# Exploring a minibinder for an AsnC family regulator

Our target is an AsnC family transcriptional regulator from the Terrabacteria group.

Target sequence: MDAIDRKIVSLLRDNGRLSQETLAQRVHLSRPAVHERVKRLEEQGILRGYQALVDWEALGLPITAFIWVRTSGTQCHEVGQLLMRLGNQESIVEECHRVTGEWCMLLKVRVALPLALQALIDRIRAVPDVQATMTTLALSTLNARVSGDEEVLG

Starting minibinder: SSSSSDSRRRELVMEFLAALYAALKKLAEELDIDVSLSFYEDEDGNYVFIVTVDGVTKTFVIKKR

Co-folded model of the target and the binder:
């Protein structure tokens, strides 16, 4: 992966809706050359997909929380996959990470209200091999902005 | 039964959590200080809340009984 590929990835991370024409202009290549580079990055799995940034409060899931989970078993991949499926209309398990230390898994979740958070925790604690959980609520999410550049209007 | 009484108690604890969360969000925003709110349910069913405000940590326990 060369410097041009890295710049393409950086530009698409900032705005996944950039046209290949705009990408080509910004990296000083022809459109067909950018098209081939983007295709290769996608085929190699470096570009794994594209997502919209959403206002979770507007979607009825205003609470962000982090749930640490301690397990007793050795099947962490299977436990993690099960945990990722425990969401419902009032809760989403957005991320699951295997972490080092006393707690072995960390979940990032979005929920509608505190009772939905409790219900999700209850479902997590009911999973075989889950021994304990600890929940920390996010008070705000801070996004780093690159100085000098403005986002394109969405 | 014990399960329905516990269900009401857990609901009230979550309403307390909601109020505490809102207050801490407002405090952090207005004073630009570090806060955190964590909680867990221990083996006896007690809720343990861990609150940090500006580097000072306090633990609160809401017992099941």
């Amino acid at each position: 992966m060369d410097a041009i590929d890295r710049k393409i990835v950086s530009l698409l991370r900032d705005n996944g809706r950039l046209s290949q024409e705009t990408l080509a202009q910004r990296v000083h290549l022809s459109r067909p050359a950018v098209h081939e580079r983007v295709k290769r990055l996608e085929e190699q799995g470096i570009l794994r997909g594209y997502q919209a940034l959403v206002d979770w409060e507007a979607l009825g899931l205003p609470i962000t929380a982090f749930i640490w989970v301690r397990t007793s078993g050795t099947q962490c991949h299977e436990v993690g996959q099960l945990l990722m499926r425990l969401g419902n209309q009032e809760s989403i398990v957005e991320e699951c990470h295997r972490v080092t230390g006393e707690w072995c898994m960390l979940l990032k979740v979005r929920v509608a209200l505190p009772l939905a958070l409790q219900a999700l925790i209850d479902r997590i604690r009911a999973v075989p091999d889950v021994q304990a959980t600890m929940t920390t609520l996010a008070l705000s999410t801070l996004n780093a902005r690159v100085s000098g550049d403005e986002e394109v209007l969405g | 039964s014990s399960s329905s009484s516990d269900s009401r108690r857990r609901e009230l604890v979550m309403e307390f959590l909601a109020a505490l969360y809102a207050a801490l969000k407002k405090l952090a925003e207005e004073l630009d200080i570090d806060v955190s709110l964590s909680f867990y349910e221990d083996e006896d069913g007690n809720y343990v809340f861990i609150v940090t405000v500006d580097g000072v940590t306090k633990t609160f326990v809401i017992k099941k009984r």

Every structure and binding effect here is a model prediction, and experiments might tell a different story.

## A18G, K25L, V35Y and S38A

We begin with four binder residues: A18 rests against target P114, K25 and V35 against target L139, and S38 touches target M134 and hydrogen-bonds to T136. Computed binding goes down sharply, and the model cannot place the variant reliably. Alanine lacks serine's hydroxyl and glycine can loosen a helix, so either may contribute.

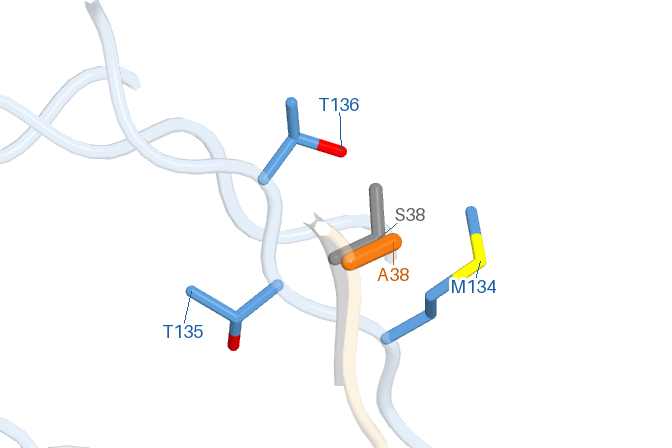
S38A beside target M134, T135 and T136, with the old side chain gray, the new one orange and the target's residues blue. Only one of the repeated predictions is pictured each time, with dashes for its possible hydrogen bonds; only those that persist from model to model count as bonds in the text.

## L37V, E41D and I50R

Binder L37 pairs its backbone with target L137, E41 forms a salt bridge with target R125, and I50 grazes target M134. Again computed binding goes far down, leaving no dependable pose. Perhaps the shorter valine and aspartate cannot reach their partners.

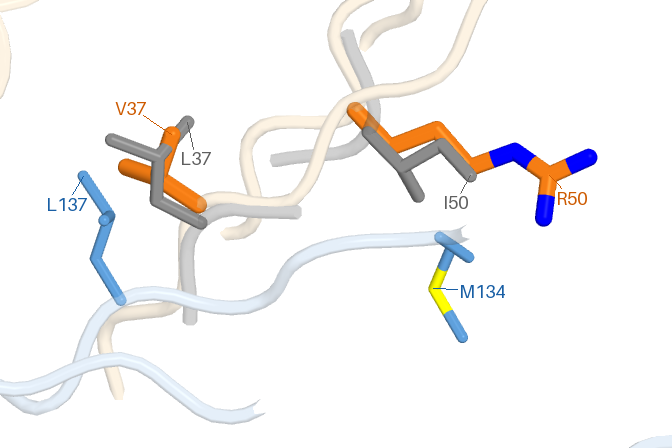
L37V and I50R with target M134 and L137.

## Y21G, F39N and E41K

Binder Y21 lies against target I63 and L137 through L139, F39 against target L117, I121 and T135, and E41 against target R125. The substitutions send computed binding steeply down. With no trustworthy pose, we can only suspect the loss of two aromatic rings, or lysine facing a positive arginine.

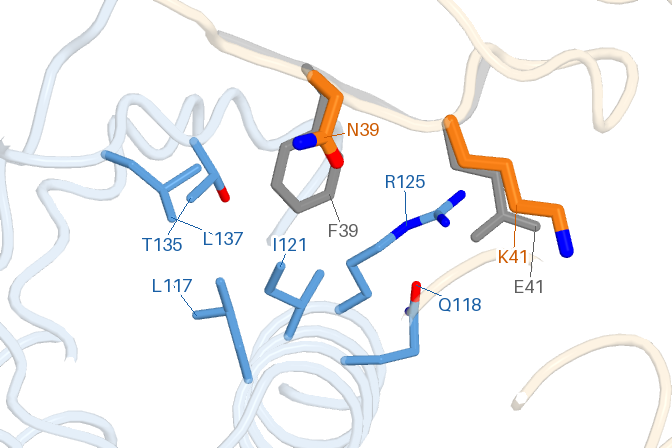
F39N and E41K, overlaid on the earlier pose, near target L117, I121, R125 and T135.

## R10Y, Y21F and F39T

Binder R10 makes a salt bridge with target D122, Y21 hydrogen-bonds to the backbone of target A138, and F39 covers target L117 and I121. Computed binding drops a long way, and the placement is uncertain. A charge, a hydroxyl and a ring vanish together, so we cannot separate their effects.

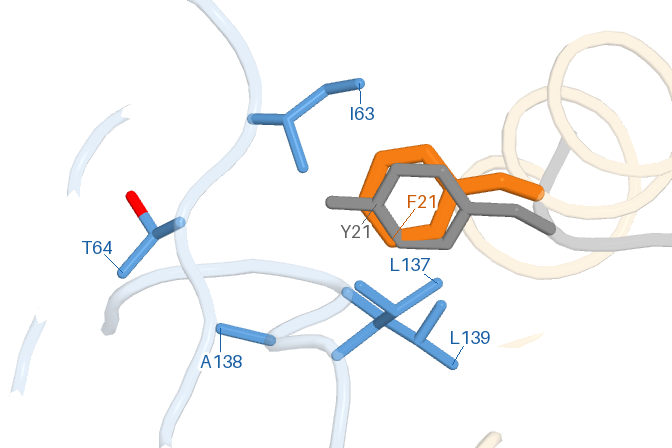
Y21F near target I63, L137, A138 and L139.

## R10K, E11D, A18L and Y40E

Binder R10, E11, A18 and Y40 meet target D122, L115, P114 and M134, respectively. We see computed binding go far down, without a credible complex. Leucine may crowd the proline, and glutamate is a poor chemical match for methionine.

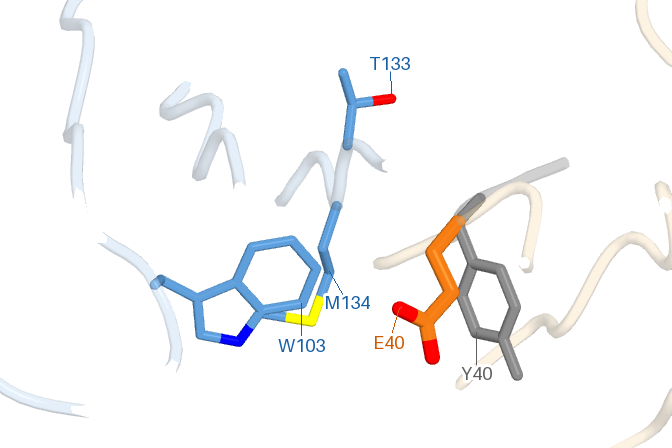
Y40E near target W103, T133 and M134.

## E29K, V35A, F39Y and E41Q

Binder E29 has no lasting contact, V35 touches target L139, and F39 lies on target L117, I121 and T135. E41 pairs with target R125 but sits near the negative D122. Computed binding goes up, and this becomes our working design.

Y39 keeps the backbone bond to target T135, trades L117 for L137, and hydrogen-bonds to Q118. Q41 hydrogen-bonds to target Q118 and R125. These bonds, and relief of repulsion from D122, plausibly outweigh the lost salt bridge, A35's lighter contact and binder Y47's lost bond to target Q118.

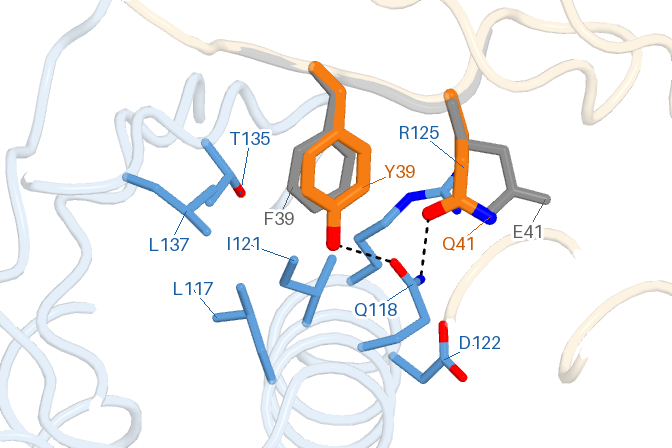
F39Y and E41Q among target Q118, I121, D122, R125 and T135.

## R10L, A18K, L37F and Y40K

Binder R10 pairs with target D122, A18 touches target P114, L37 bonds to the backbone of target L137, and Y40 meets target M134. Down goes computed binding, by a wide margin, and the pose is unresolved. Losing the salt bridge or adding bulk at 18 and 37 could be responsible.

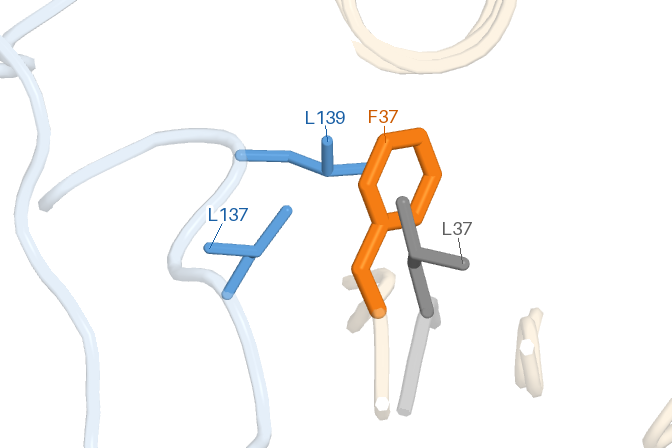
L37F beside target L137 and L139.

## S36Q, Y40W and Q41L

Binder S36 brushes target L139, Y40 touches target M134, and Q41 hydrogen-bonds to target Q118 and R125. Computed binding goes down. Q36 and W40 keep much the same contacts, while L41 still touches R125 but cannot make glutamine's hydrogen bonds, a likely cost.

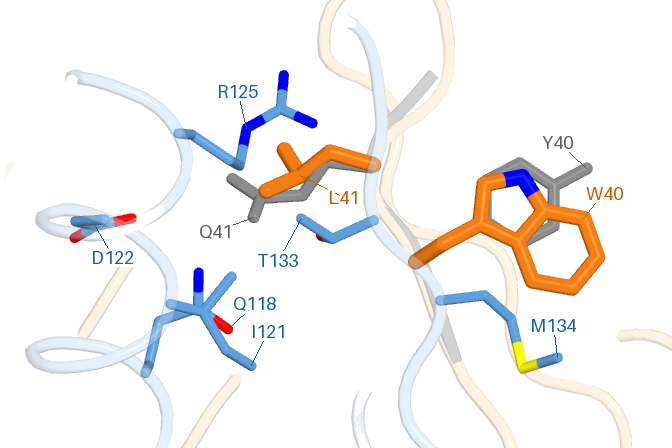
Q41L and Y40W near target Q118, R125 and M134.

## R10K, L12A, A19E and A28V

On the binder's helix, R10 pairs with target D122, A28 skims target L139, and L12 and A19 make no persistent contact. Here computed binding goes up, so all four carry into the working design.

K10 retains the salt bridge and adds contact with target L115 and Q118, while V28 settles against L139. This extra packing may explain the gain, even as binder Y21 loses its hydrogen bond to target A138. R10K also appeared in a losing variant, so its companions matter.

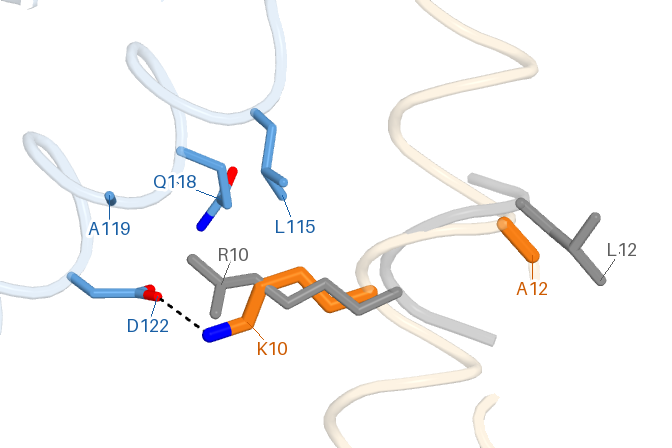
R10K and L12A, with target L115, Q118, A119 and D122.

## S36R, Y39I, Y40W and Q41F

Along the binder's first strand, S36 grazes target L139, Y40 meets target M134, and Y39 and Q41 both hydrogen-bond to target Q118. Computed binding falls heavily, with no convincing placement. Neither isoleucine nor phenylalanine can supply those side-chain bonds, which may be part of the reason.

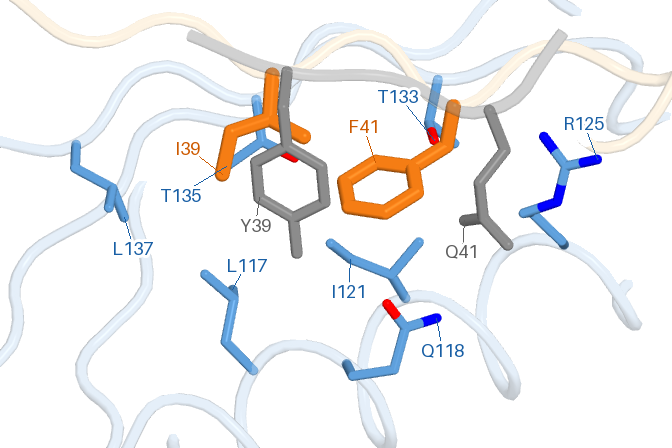
Y39I and Q41F near target Q118, I121, R125 and T135.

## K10M, L17F and Y40D

Binder K10 pairs with target D122, L17 touches target P114 and L137, and Y40 lies against target M134. The result is a large drop in computed binding.

F17 additionally reaches target L117, and D40 forms a salt bridge with target R125. But M10 keeps only target L115, D40 leaves M134, and the binder's strand loses packing against target T135 and T136. The new contacts apparently cannot compensate.

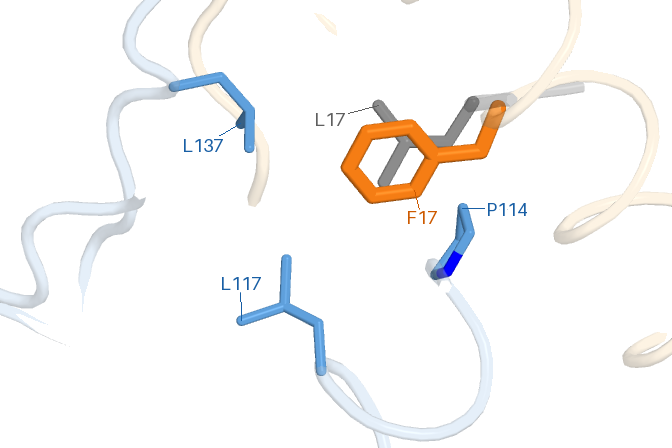
L17F with target P114, L117 and L137.

## E19A, A22K, V61T and R65Q

None of these four binder residues touches the target consistently. Computed binding stays about level, and we keep the working design. The replacements also stay clear of the target, probably explaining the tolerance.

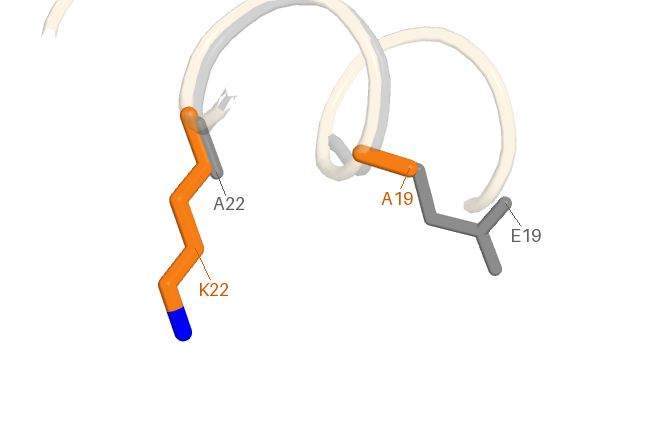
E19A and A22K, with no target residue near enough to draw.

## V13A, M14V and S36T

Binder V13 has no regular contact, M14 lies against target P114, L115 and Q118, and S36 brushes target L139. Computed binding goes up, giving us a new working design.

V14 keeps all three partners, A13 and T36 add none, and binder K10 loses target L115. The contacts do not explain the gain, though a compact valine might fit more neatly.

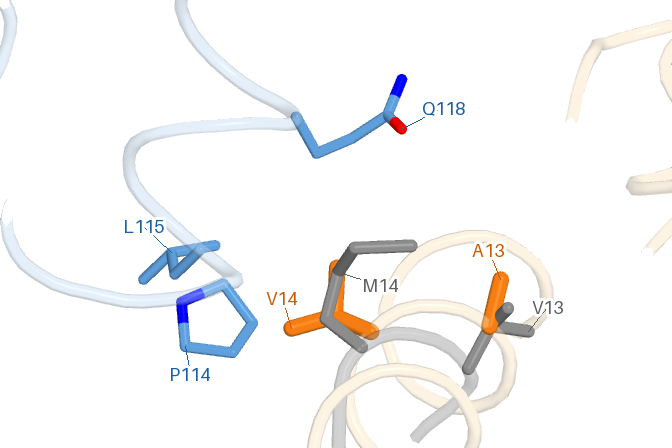
M14V and V13A near target P114, L115 and Q118.

## A18S, S38D and Y47I

Binder A18 touches target P114, S38 hydrogen-bonds to target T136, and Y47 skims target Q118. These changes take computed binding far down, and the model finds no settled pose. A charge at the strand pairing, or a polar group against proline, may be unwelcome.

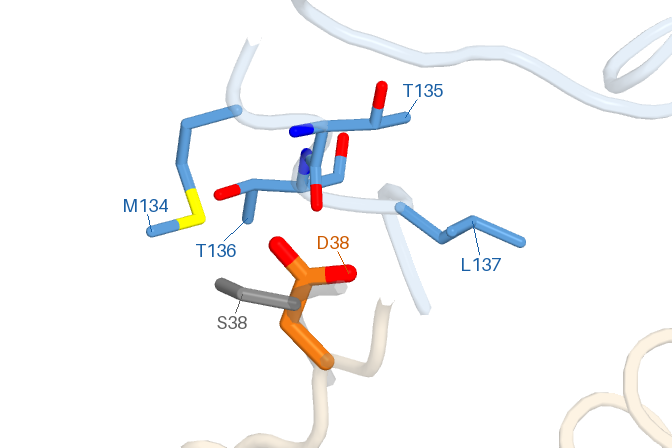
S38D, overlaid on the earlier pose, beside target M134 through L137.

## V14F, L37I and Q41A

Binder V14 contacts target P114, L115 and Q118, L37 lies along target L137, and Q41 engages target Q118 and R125. Computed binding goes down substantially.

F14 retains only Q118, and A41 loses the hydrogen bond. I37 keeps its backbone bond but shifts its packing to target L139, which binder K25 leaves. The fit seems to suffer in several places at once.

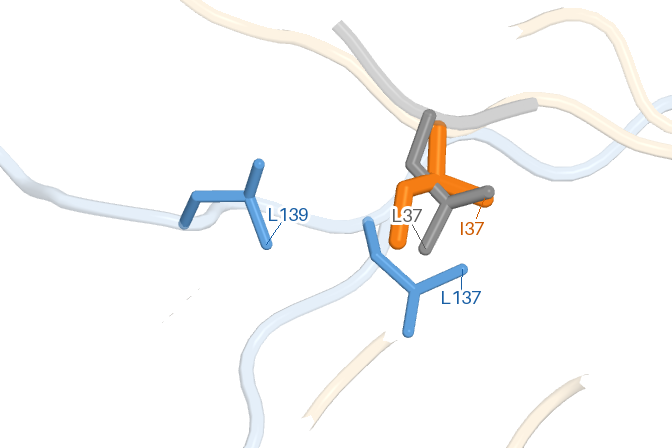
L37I with target L137 and L139.

## A18S, Y21N, L37F and S38D

Binder A18 meets target P114, Y21 covers target I63, L137 and L139, and L37 and S38 bond to target L137 and T136. For this variant, computed binding plunges and no reliable complex emerges. Asparagine probably covers that hydrophobic patch poorly, although A18S and S38D already lost together without it.

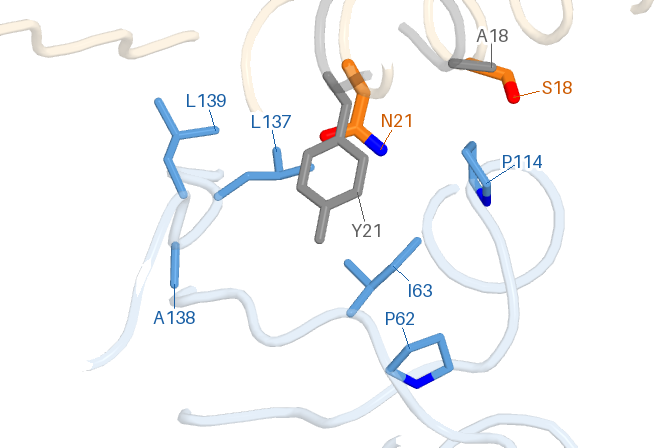
Y21N and A18S, overlaid on the earlier pose, near target I63, P114, L137 and L139.

## V14I, A18R, Y39F and Q41E

Binder V14 and A18 both touch target P114, while Y39 and Q41 hydrogen-bond to target Q118. Computed binding goes steeply down.

R18 still touches P114, but I14 does not. F39 regains target L117, yet both bonds to Q118 disappear, and E41 only grazes target R125 and T133. This fits a useful role for tyrosine and glutamine, without isolating either.

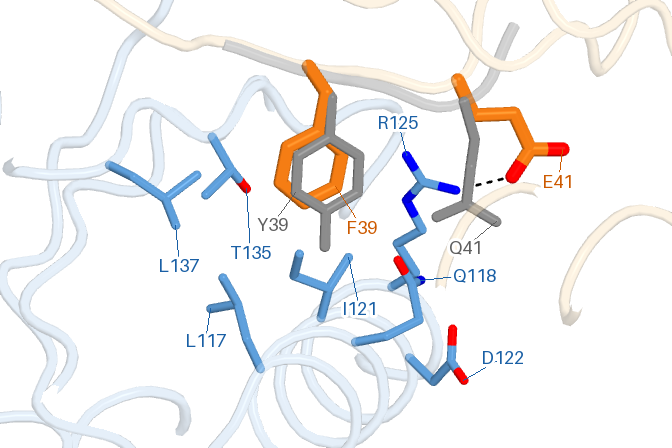
Y39F and Q41E among target L117, Q118, D122 and R125.

## What the target wants

The best design is the variant that introduced V13A, M14V and S36T. Its computed binding is far above the start, with a confidently modelled interface.

Final sequence: SSSSSDSRRKEAAVEFLAELYAALKKLVKELDIDATLSYYQDEDGNYVFIVTVDGVTKTFVIKKR

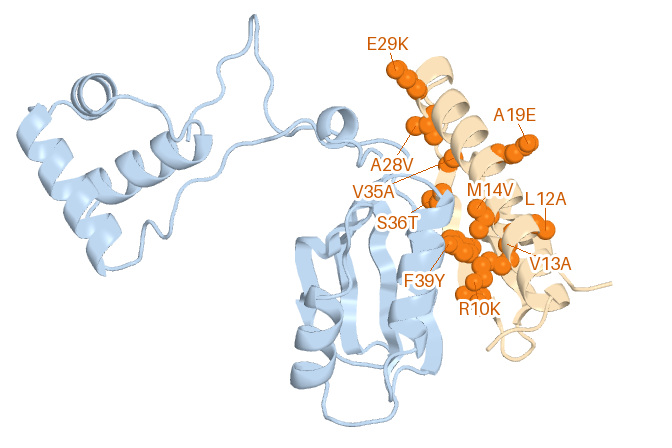
The final complex, target pale blue and binder pale orange, with side chains that differ from the start as orange spheres.

The predictions favor a binder strand paired with the target's, through backbone bonds from L37 to target L137 and Y39 to target T135. They favor serine at binder 38 for target T136, tyrosine at 40 against target M134, and tyrosine at 39 with neutral glutamine at 41, both hydrogen-bonding to target Q118.

On the binder's helix, they favor a positive residue at 10 for target D122, and compact V14 and A18 with L17 around target P114. Aromatic Y21 covers target I63, L137 and L139, while L24, K25 and V28 also meet L139.

Since substitutions always came in groups, the warnings are tentative. The predictions disfavor removing the charge at binder 10, replacing A18, L37 or S38, stripping the rings from 21 or 39, and putting charged or nonpolar residues at 41.